Side-chain swaps in a nanobody against a Pseudomonas ABM domain protein

The target was an ABM domain-containing protein from Pseudomonas: MAITSINTLEISFSERPDHHIETVLLNHIEQLKQSPGCLSYSLSQRMTGPTCWIVTGYWANENQMFDHFCQGAMTTFIDRLIEAEANLSFARFSANVEGPV

The starting nanobody, numbered sequentially along its chain: QVQLVESGGGSVQAGGSLRLSCAASGSVFSILSMGWFRQAPGKEREGVAALFVAFGRTYYANSVKGRFTVSLDNAKNTVYLQMNSLKPEDTALYYCAADEELRYNGSLSYSYAYWGQGTQVTVSA

Co-folded model of the target and the binder:
């Protein structure tokens, strides 16, 4: 199945986070992967500079991507990040552009 | 491209209630976040509440938790701020703000792209 839609959540902290933070992020990602229509969900970390994580979801159906933003797995995740005083940046992308020009 | 108009401000005695409205027009389907802010005379503007439209979640400043409630009427493209148990310290010019991005820096005072002109709330002792 082809990827047509992508969501990203950039996560950073002003102060050093709990050393278990990566495990917490991965546990939430496992729940997000169960969302209907999810092709994949990944965690990436900045290679150099201040620590920053990016959580990325991949979808073949834009409506399924949109629907999962309000479901319990996502809202619980966001609530936990707010409680942890994370800095967040959220975005949605269309991966589906007409062919090479 | 987004216009915001606040209303519902006024004068009330301490302990009273007011409901502010923020009507949005223009490219409203592109909004991912909204917020309520206030500024008292001689003070810096502060965040009161944030609405993460993308996730349907609302977060409040500690000073207003339990007293203020945000709600959204999608049919009217209007966000409300219900303010209960008002105190003289709540006296301020209240602003509605919106953004086509959702960014949060651990504070309710994050910069937004679109702002209303504000509505005055005055709470007398």
């Amino acid at each position: 199945m082809a990827i047509t839609s992508i969501n990203t959540l950039e996560i950073s902290f002003s102060e050093r986070p709990d050393h278990h933070i990566e495990t917490v992020l991965l546990n939430h990602i496992e729940q997000l992967k169960q969302s209907p229509g999810c092709l994949s969900y990944s965690l990436s970390q900045r290679m150099t500079g201040p620590t920053c994580w990016i959580v990325t979801g991949y979808w073949a159906n834009e409506n399924q991507m949109f629907d999962h933003f309000c479901q319990g797995a996502m809202t619980t995740f966001i609530d936990r990040l707010i409680e942890a005083e994370a800095n967040l940046s959220f975005a949605r992308f269309s991966a589906n552009v007409e062919g090479p020009v | 491209q987004v216009q915001l108009v606040e209303s519902g401000g006024g004068s009330v005695q301490a302990g009273g209630s007011l409901r502010l409205s923020c009507a949005a027009s223009g490219s409203v389907f592109s909004i991912l976040s909204m917020g309520w802010f206030r500024q008292a005379p001689g003070k810096e503007r502060e965040g009161v509440a944030a609405l993460f439209v993308a996730f349907g979640r609302t977060y409040y400043a500690n000073s207003v938790k339990g007293r203020f409630t945000v709600s959204l009427d999608n049919a009217k493209n209007t966000v409300y701020l219900q303010m209960n148990s008002l105190k003289p310290e709540d006296t301020a010019l209240y602003y509605c703000a919106a953004d086509e991005e959702l960014r949060y820096n651990g504070s309710l005072s994050y910069s937004y792209a679109y702002w209303g002109q504000g509505t005055q709330v005055t709470v007398s002792a």

Every structure and binding outcome here came from computation, and none from measurement.

The first trial made two swaps in the nanobody, F55I and Y104F. F55, in CDR2, had packed against target F69, M74, I78 and F90. Y104, in CDR3, had touched target I82 and formed a backbone hydrogen bond with target L88. Our model suggested that the pair greatly hindered recognition, and it gave no reliable complex. Losing either the ring at 55 or the hydroxyl at 104 could have been responsible. The start remained the incumbent, the best design so far, on which each new trial was built.

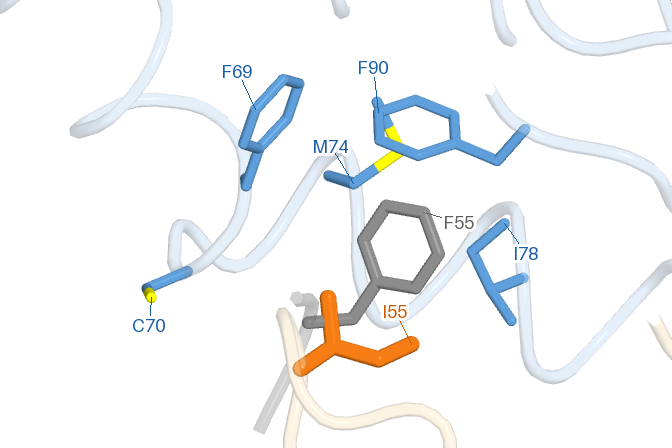
F55I beside target F69, M74, I78 and F90, with the old side chain gray, the new one orange and target residues blue. Each close-up shows one of several predicted models, with close polar atoms joined by dashes; the text counts only contacts that most of the models share.

Trial 2 changed the same two aromatic residues with F55L and Y104H. This sequence was predicted to bind far more loosely and could not be placed with confidence. Leucine is smaller than phenylalanine and histidine more polar than tyrosine, so both may have suited their hydrophobic neighbours poorly.

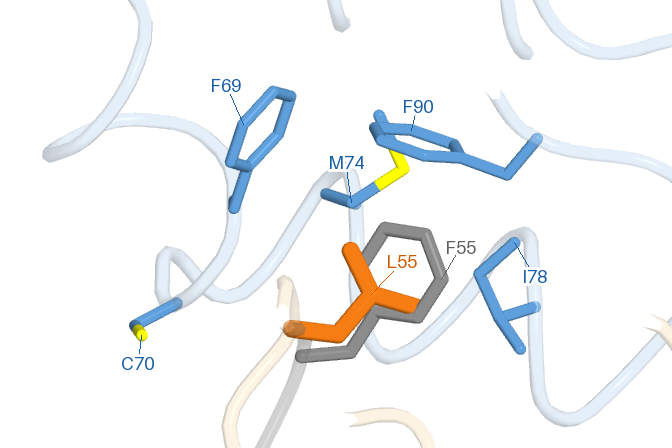
F55L among target F69, C70, M74, I78 and F90.

Trial 3 combined Y59Q, R103K and Y104R. Besides the contacts of Y104, this involved Y59 in CDR2, which had hydrogen-bonded to target D79 and touched I82, and R103 in CDR3, which had rested on target S89. Set against the incumbent, the variant was far inferior in predicted binding, with no dependable pose. Removing both tyrosines from around target I82 was a plausible cause.

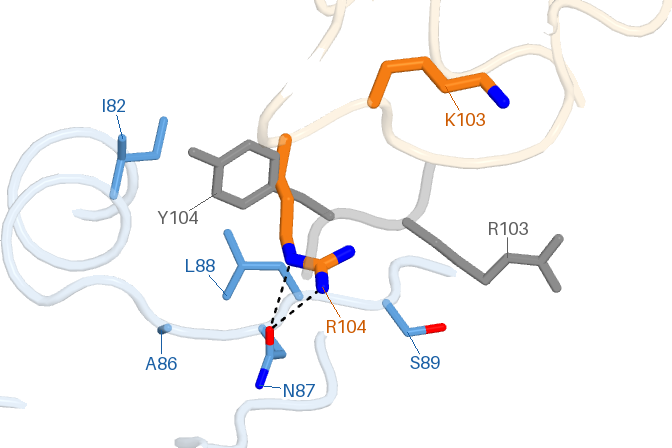
Y104R and R103K near target I82, L88 and S89.

Trial 4 made the single swap F52L in CDR2, where the phenylalanine had packed on target I78 and I82. In our screen, it was predicted to strengthen binding. The leucine only grazed those isoleucines, so added contact did not explain the gain; perhaps a smaller residue let its neighbours settle better. The F52L design became the incumbent.

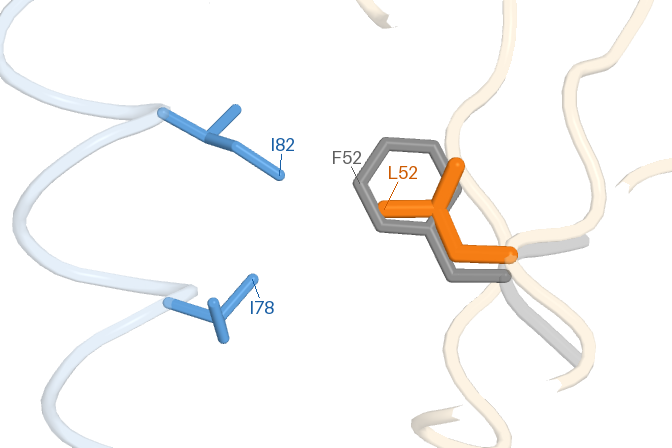
F52L next to target I78 and I82.

Trial 5 introduced E101I and G106P in CDR3. E101 had made no lasting contact with the target, and G106 had just brushed target N87. The model suggested that together they enhanced recognition. I101 still had no steady partner, but P106 packed on the target's loop residues E85 and A86, and binder Y104 gained packing on target L88. Proline may have stiffened CDR3 while adding surface, although neither swap was tested alone. Both were carried forward.

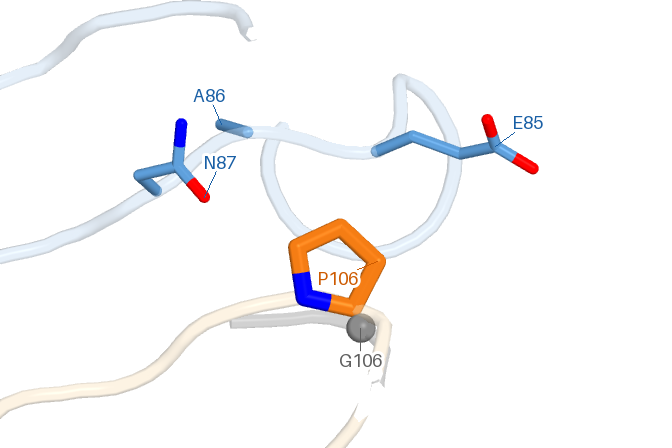
G106P beside target E85, A86 and N87.

Trial 6 tested A54P in CDR2, where the alanine had lain against target F90. The sequence was expected to bind more loosely. Proline still touched F90, but binder L32, Y59 and R103 lost their packing on target R92, I78 and S89, respectively. In this sequence context, its rigid ring may have shifted how the nanobody sat. The swap was dropped.

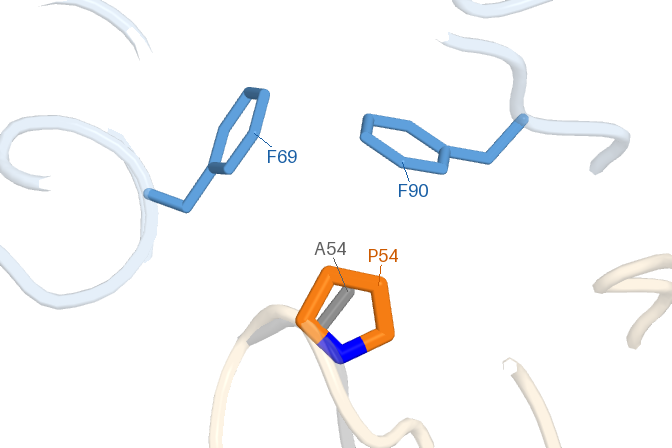
A54P with target F69 and F90.

Trial 7 made Y104W, replacing a tyrosine that by then packed on target I82 and L88 and kept its backbone bond to L88. Compared with the incumbent, its modelled binding was far inferior. Tryptophan held no steady contact. Binder L102 also lost its backbone hydrogen bond to target F90, while Y59 and R103 came off target I78 and S89. The larger ring probably did not fit, and pulled CDR3 away from the target's strand.

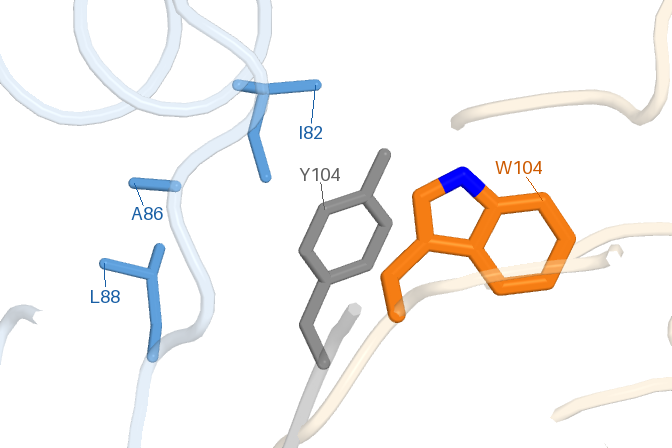
Y104W near target I82, A86 and L88.

Trial 8 paired A54G with R57L in CDR2. A54 had touched target F90, while R57 had packed on target T75 and formed a salt bridge with D79. The screen predicted much weaker binding and found no trustworthy arrangement. Leucine cannot pair with a carboxylate, and glycine gives up packing while loosening the backbone; either could have mattered.

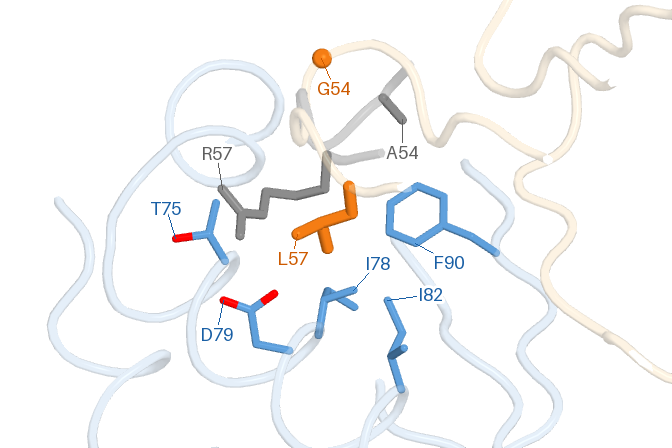
R57L and A54G with target T75, I78, D79, I82 and F90.

Trial 9 tried V53I, at a CDR2 position with no steady target contact. Our model suggested that recognition was about unchanged. Isoleucine did not engage the target either, so its extra carbon presumably had little to act on. The incumbent kept its valine.

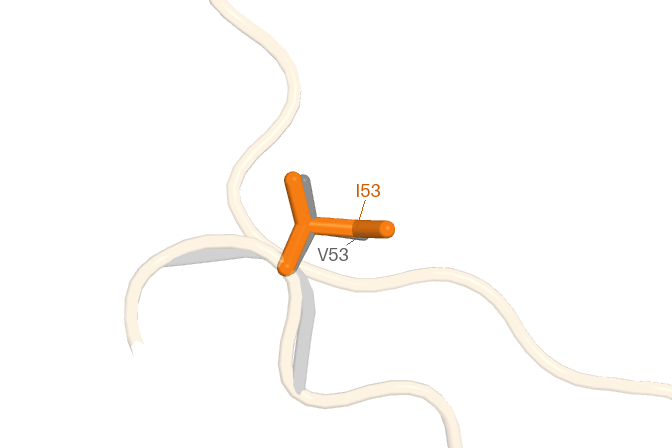
V53I, with no target residue close enough to be drawn.

Trial 10 combined F55W, Y104F and N105L. F55 had occupied the hydrophobic patch around target F69 and F90, Y104 had lain on target I82 and L88, and N105 had skimmed target A86 and N87. The sequence was predicted to bind far more loosely, without a credible pose. Keeping both rings aromatic was not enough here, perhaps because tryptophan crowded the patch, but the effects could not be separated.

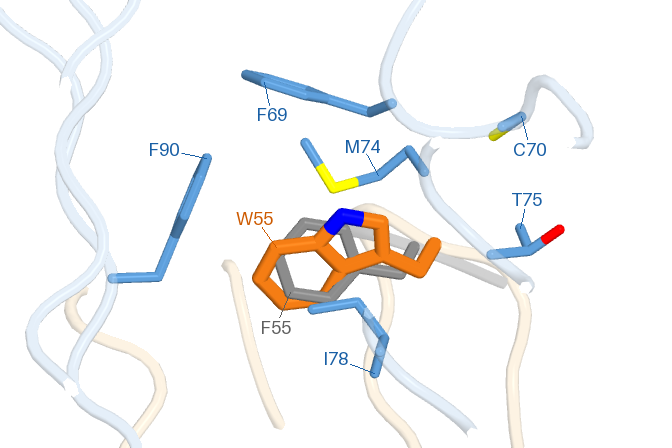
F55W among target F69, M74, T75, I78 and F90.

Trial 11 made R57S, R103K and Y104D, altering the residues that had met target T75 and D79, S89, and I82 and L88, respectively. Against the incumbent, computed binding was far inferior, and the placement was uncertain. Serine could not supply the salt bridge, and aspartate brought charge to a hydrophobic site, both likely costs.

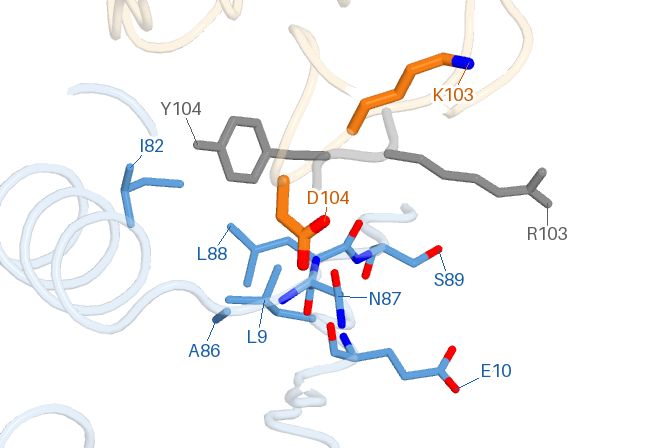
Y104D and R103K laid onto the earlier design's pose, near target I82, L88 and S89.

Trial 12 brought together V53I, A54P and R103Q. V53 had lacked a steady partner, A54 had touched target F90, and R103 had touched target S89. In the screen, the combination was predicted to strengthen binding. P54 now packed on target F69 as well as F90, Q103 kept the S89 contact, and I53 still had no steady partner. Binder L32 again lost target R92, but this time Y59 stayed on target I78. Since A54P alone had scored worse and V53I alone about the same, either R103Q helped or the swaps depended on one another. All three entered the incumbent.

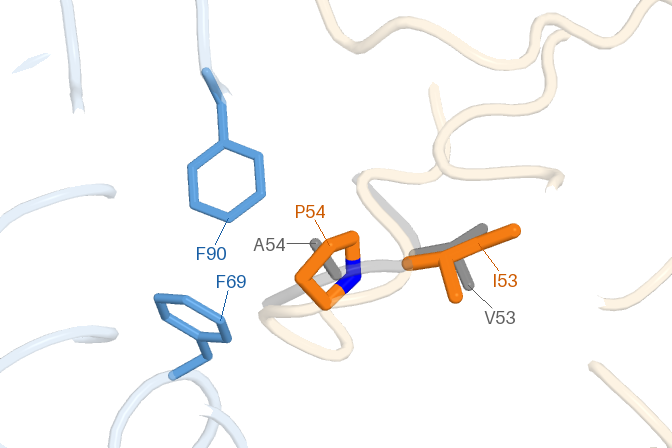
A54P and V53I near target F69 and F90.

Trial 13 tested F55I by itself, removing the ring that had touched target F69, M74, I78 and F90. The model suggested that this greatly hindered recognition. Isoleucine reached only F90, and the damage spread: binder L32 lost target F90, and P54 lost both F69 and F90. The flat phenyl ring apparently spanned the patch and seated its neighbours in a way that a short, branched side chain could not.

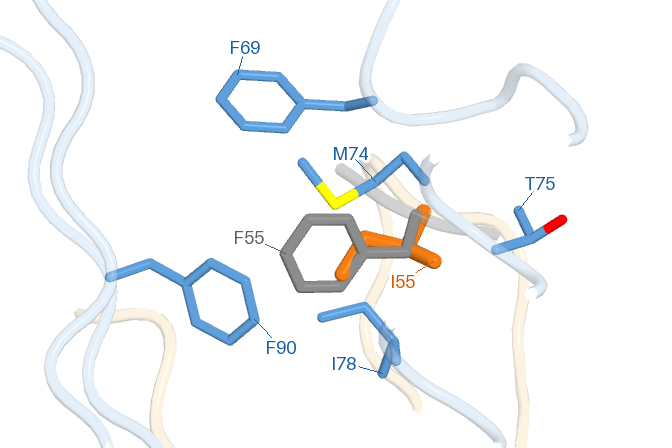
F55I with target F69, M74, T75, I78 and F90.

Trial 14 paired L102P with Y104R in CDR3. L102 and Y104 had packed on target F90 and L88, respectively, each also bonding to its partner's backbone. This sequence was expected to bind far more loosely, and no convincing complex emerged. Proline has no backbone NH to donate and fits strand pairing poorly, though the arginine might have sufficed to cause the loss.

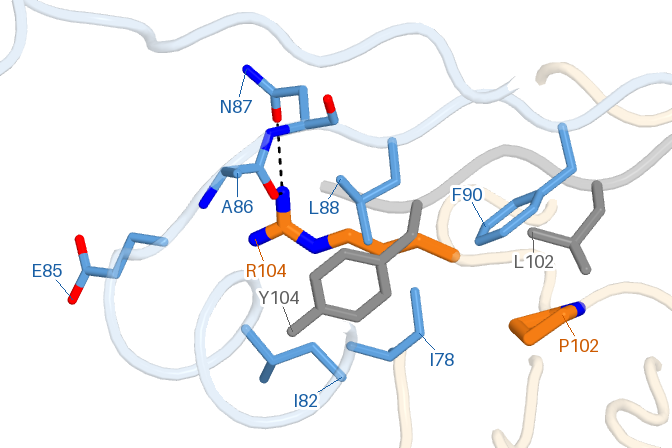
Y104R and L102P near target I82, L88 and F90.

Trial 15 combined L32A, P54F and R57T. L32, in CDR1, had touched target F90; P54 had touched target F69 and F90; and R57 had met target T75 and D79. Set beside the incumbent, the variant was far inferior in predicted binding. A32 had no steady contact, F54 packed on target F90 and R92 but not F69, and T57 scarcely reached D79. Binder N105 gained packing on target N87, but the new contacts seemingly could not repay the lost packing and salt bridge.

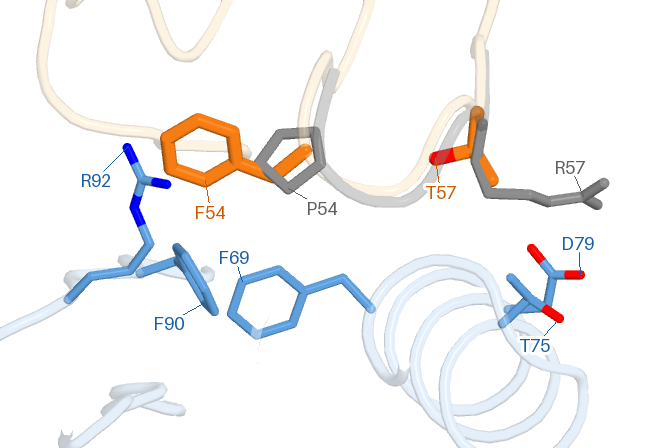
P54F and R57T with target F69, T75, D79, F90 and R92.

Trial 16 isolated Y104R, replacing the tyrosine on target I82 and L88. The screen predicted much weaker binding. Arginine lay instead along target E85, A86 and N87, hydrogen-bonding to N87. Binder L102 picked up target L88 but lost its backbone bond to F90, and Y59 and Q103 lost target I78 and S89. The charged side chain probably sought more polar surroundings and disturbed the strand pairing, which a new hydrogen bond did not make up for.

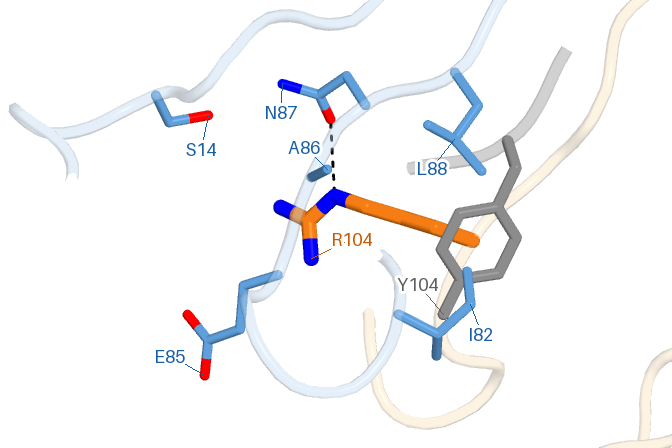
Y104R beside target I82, E85, A86, N87 and L88.

Trial 17 made F55E, again at the ring lying on target F69, M74, I78 and F90. Our model suggested severely hindered recognition and offered no reliable pose. Burying a carboxylate among nonpolar residues is costly, which likely compounded the loss of the ring.

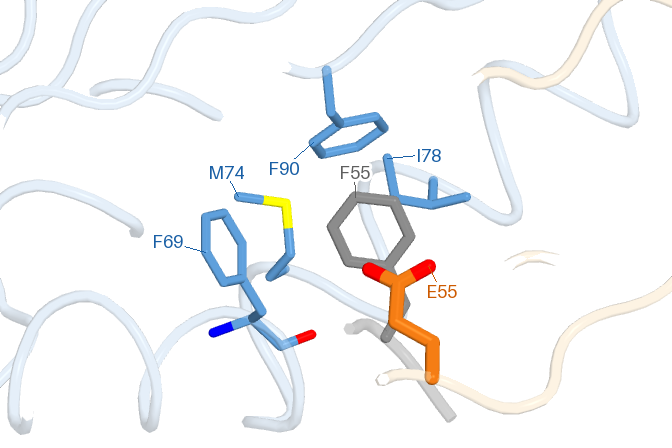
F55E among target F69, M74, I78 and F90.

Trial 18 combined Y59N, L102D and Y104S. Y59 had packed on target I78 and I82 and bonded to D79, while L102 and Y104 had held the target's strand at F90 and L88. The sequence was predicted to bind far more loosely, with no confident placement. Smaller polar residues presumably left too little hydrophobic surface.

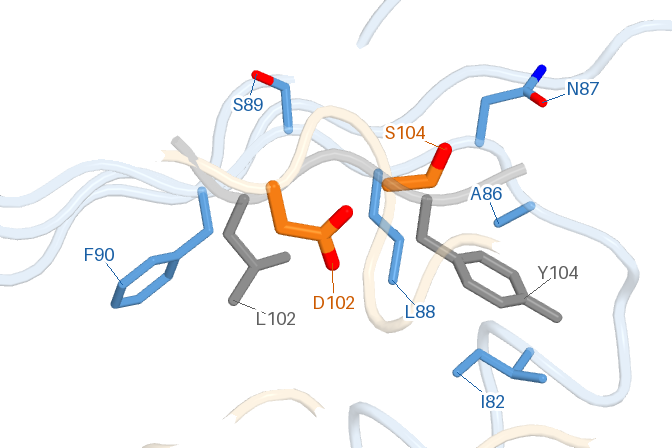
Y104S and L102D laid onto the earlier design's pose, near target I82, L88 and F90.

The best design overall came from trial 12 and carried F52L, V53I, A54P, E101I, R103Q and G106P. It was predicted to bind far better than the start, with a confidently modelled interface. Its sequence was: QVQLVESGGGSVQAGGSLRLSCAASGSVFSILSMGWFRQAPGKEREGVAALLIPFGRTYYANSVKGRFTVSLDNAKNTVYLQMNSLKPEDTALYYCAADEILQYNPSLSYSYAYWGQGTQVTVSA

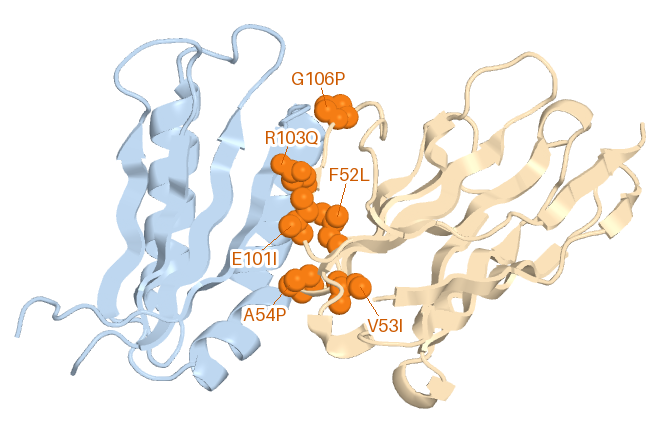
The whole final complex, with the target pale blue, the binder pale orange and side chains that differ from the start as orange spheres.

The predictions favored two aromatic anchors: binder F55 on the hydrophobic patch of target F69, M74, I78 and F90, and Y104 on target I82 and L88. Single swaps at both were very costly, and no variant replacing either succeeded, which argued against charge at these sites, a smaller side chain at 55 or a bulkier ring at 104. The favored designs also kept binder L102 and Y104 paired with the backbone of the target's strand, L32 against target F90, and both the positive charge of R57 and the hydrogen-bonding ring of Y59 at target D79. Support for L32, R57, Y59 and L102 came only from contacts and combined swaps.

Predicted gains lay around these anchors: leucine at binder position 52 and, as parts of combinations, proline at 106 against the target's loop, proline at 54 against its phenylalanines, and glutamine at 103. The models thus favored refining the edges while avoiding anything that unseated the two rings, the salt bridge or the strand pairing.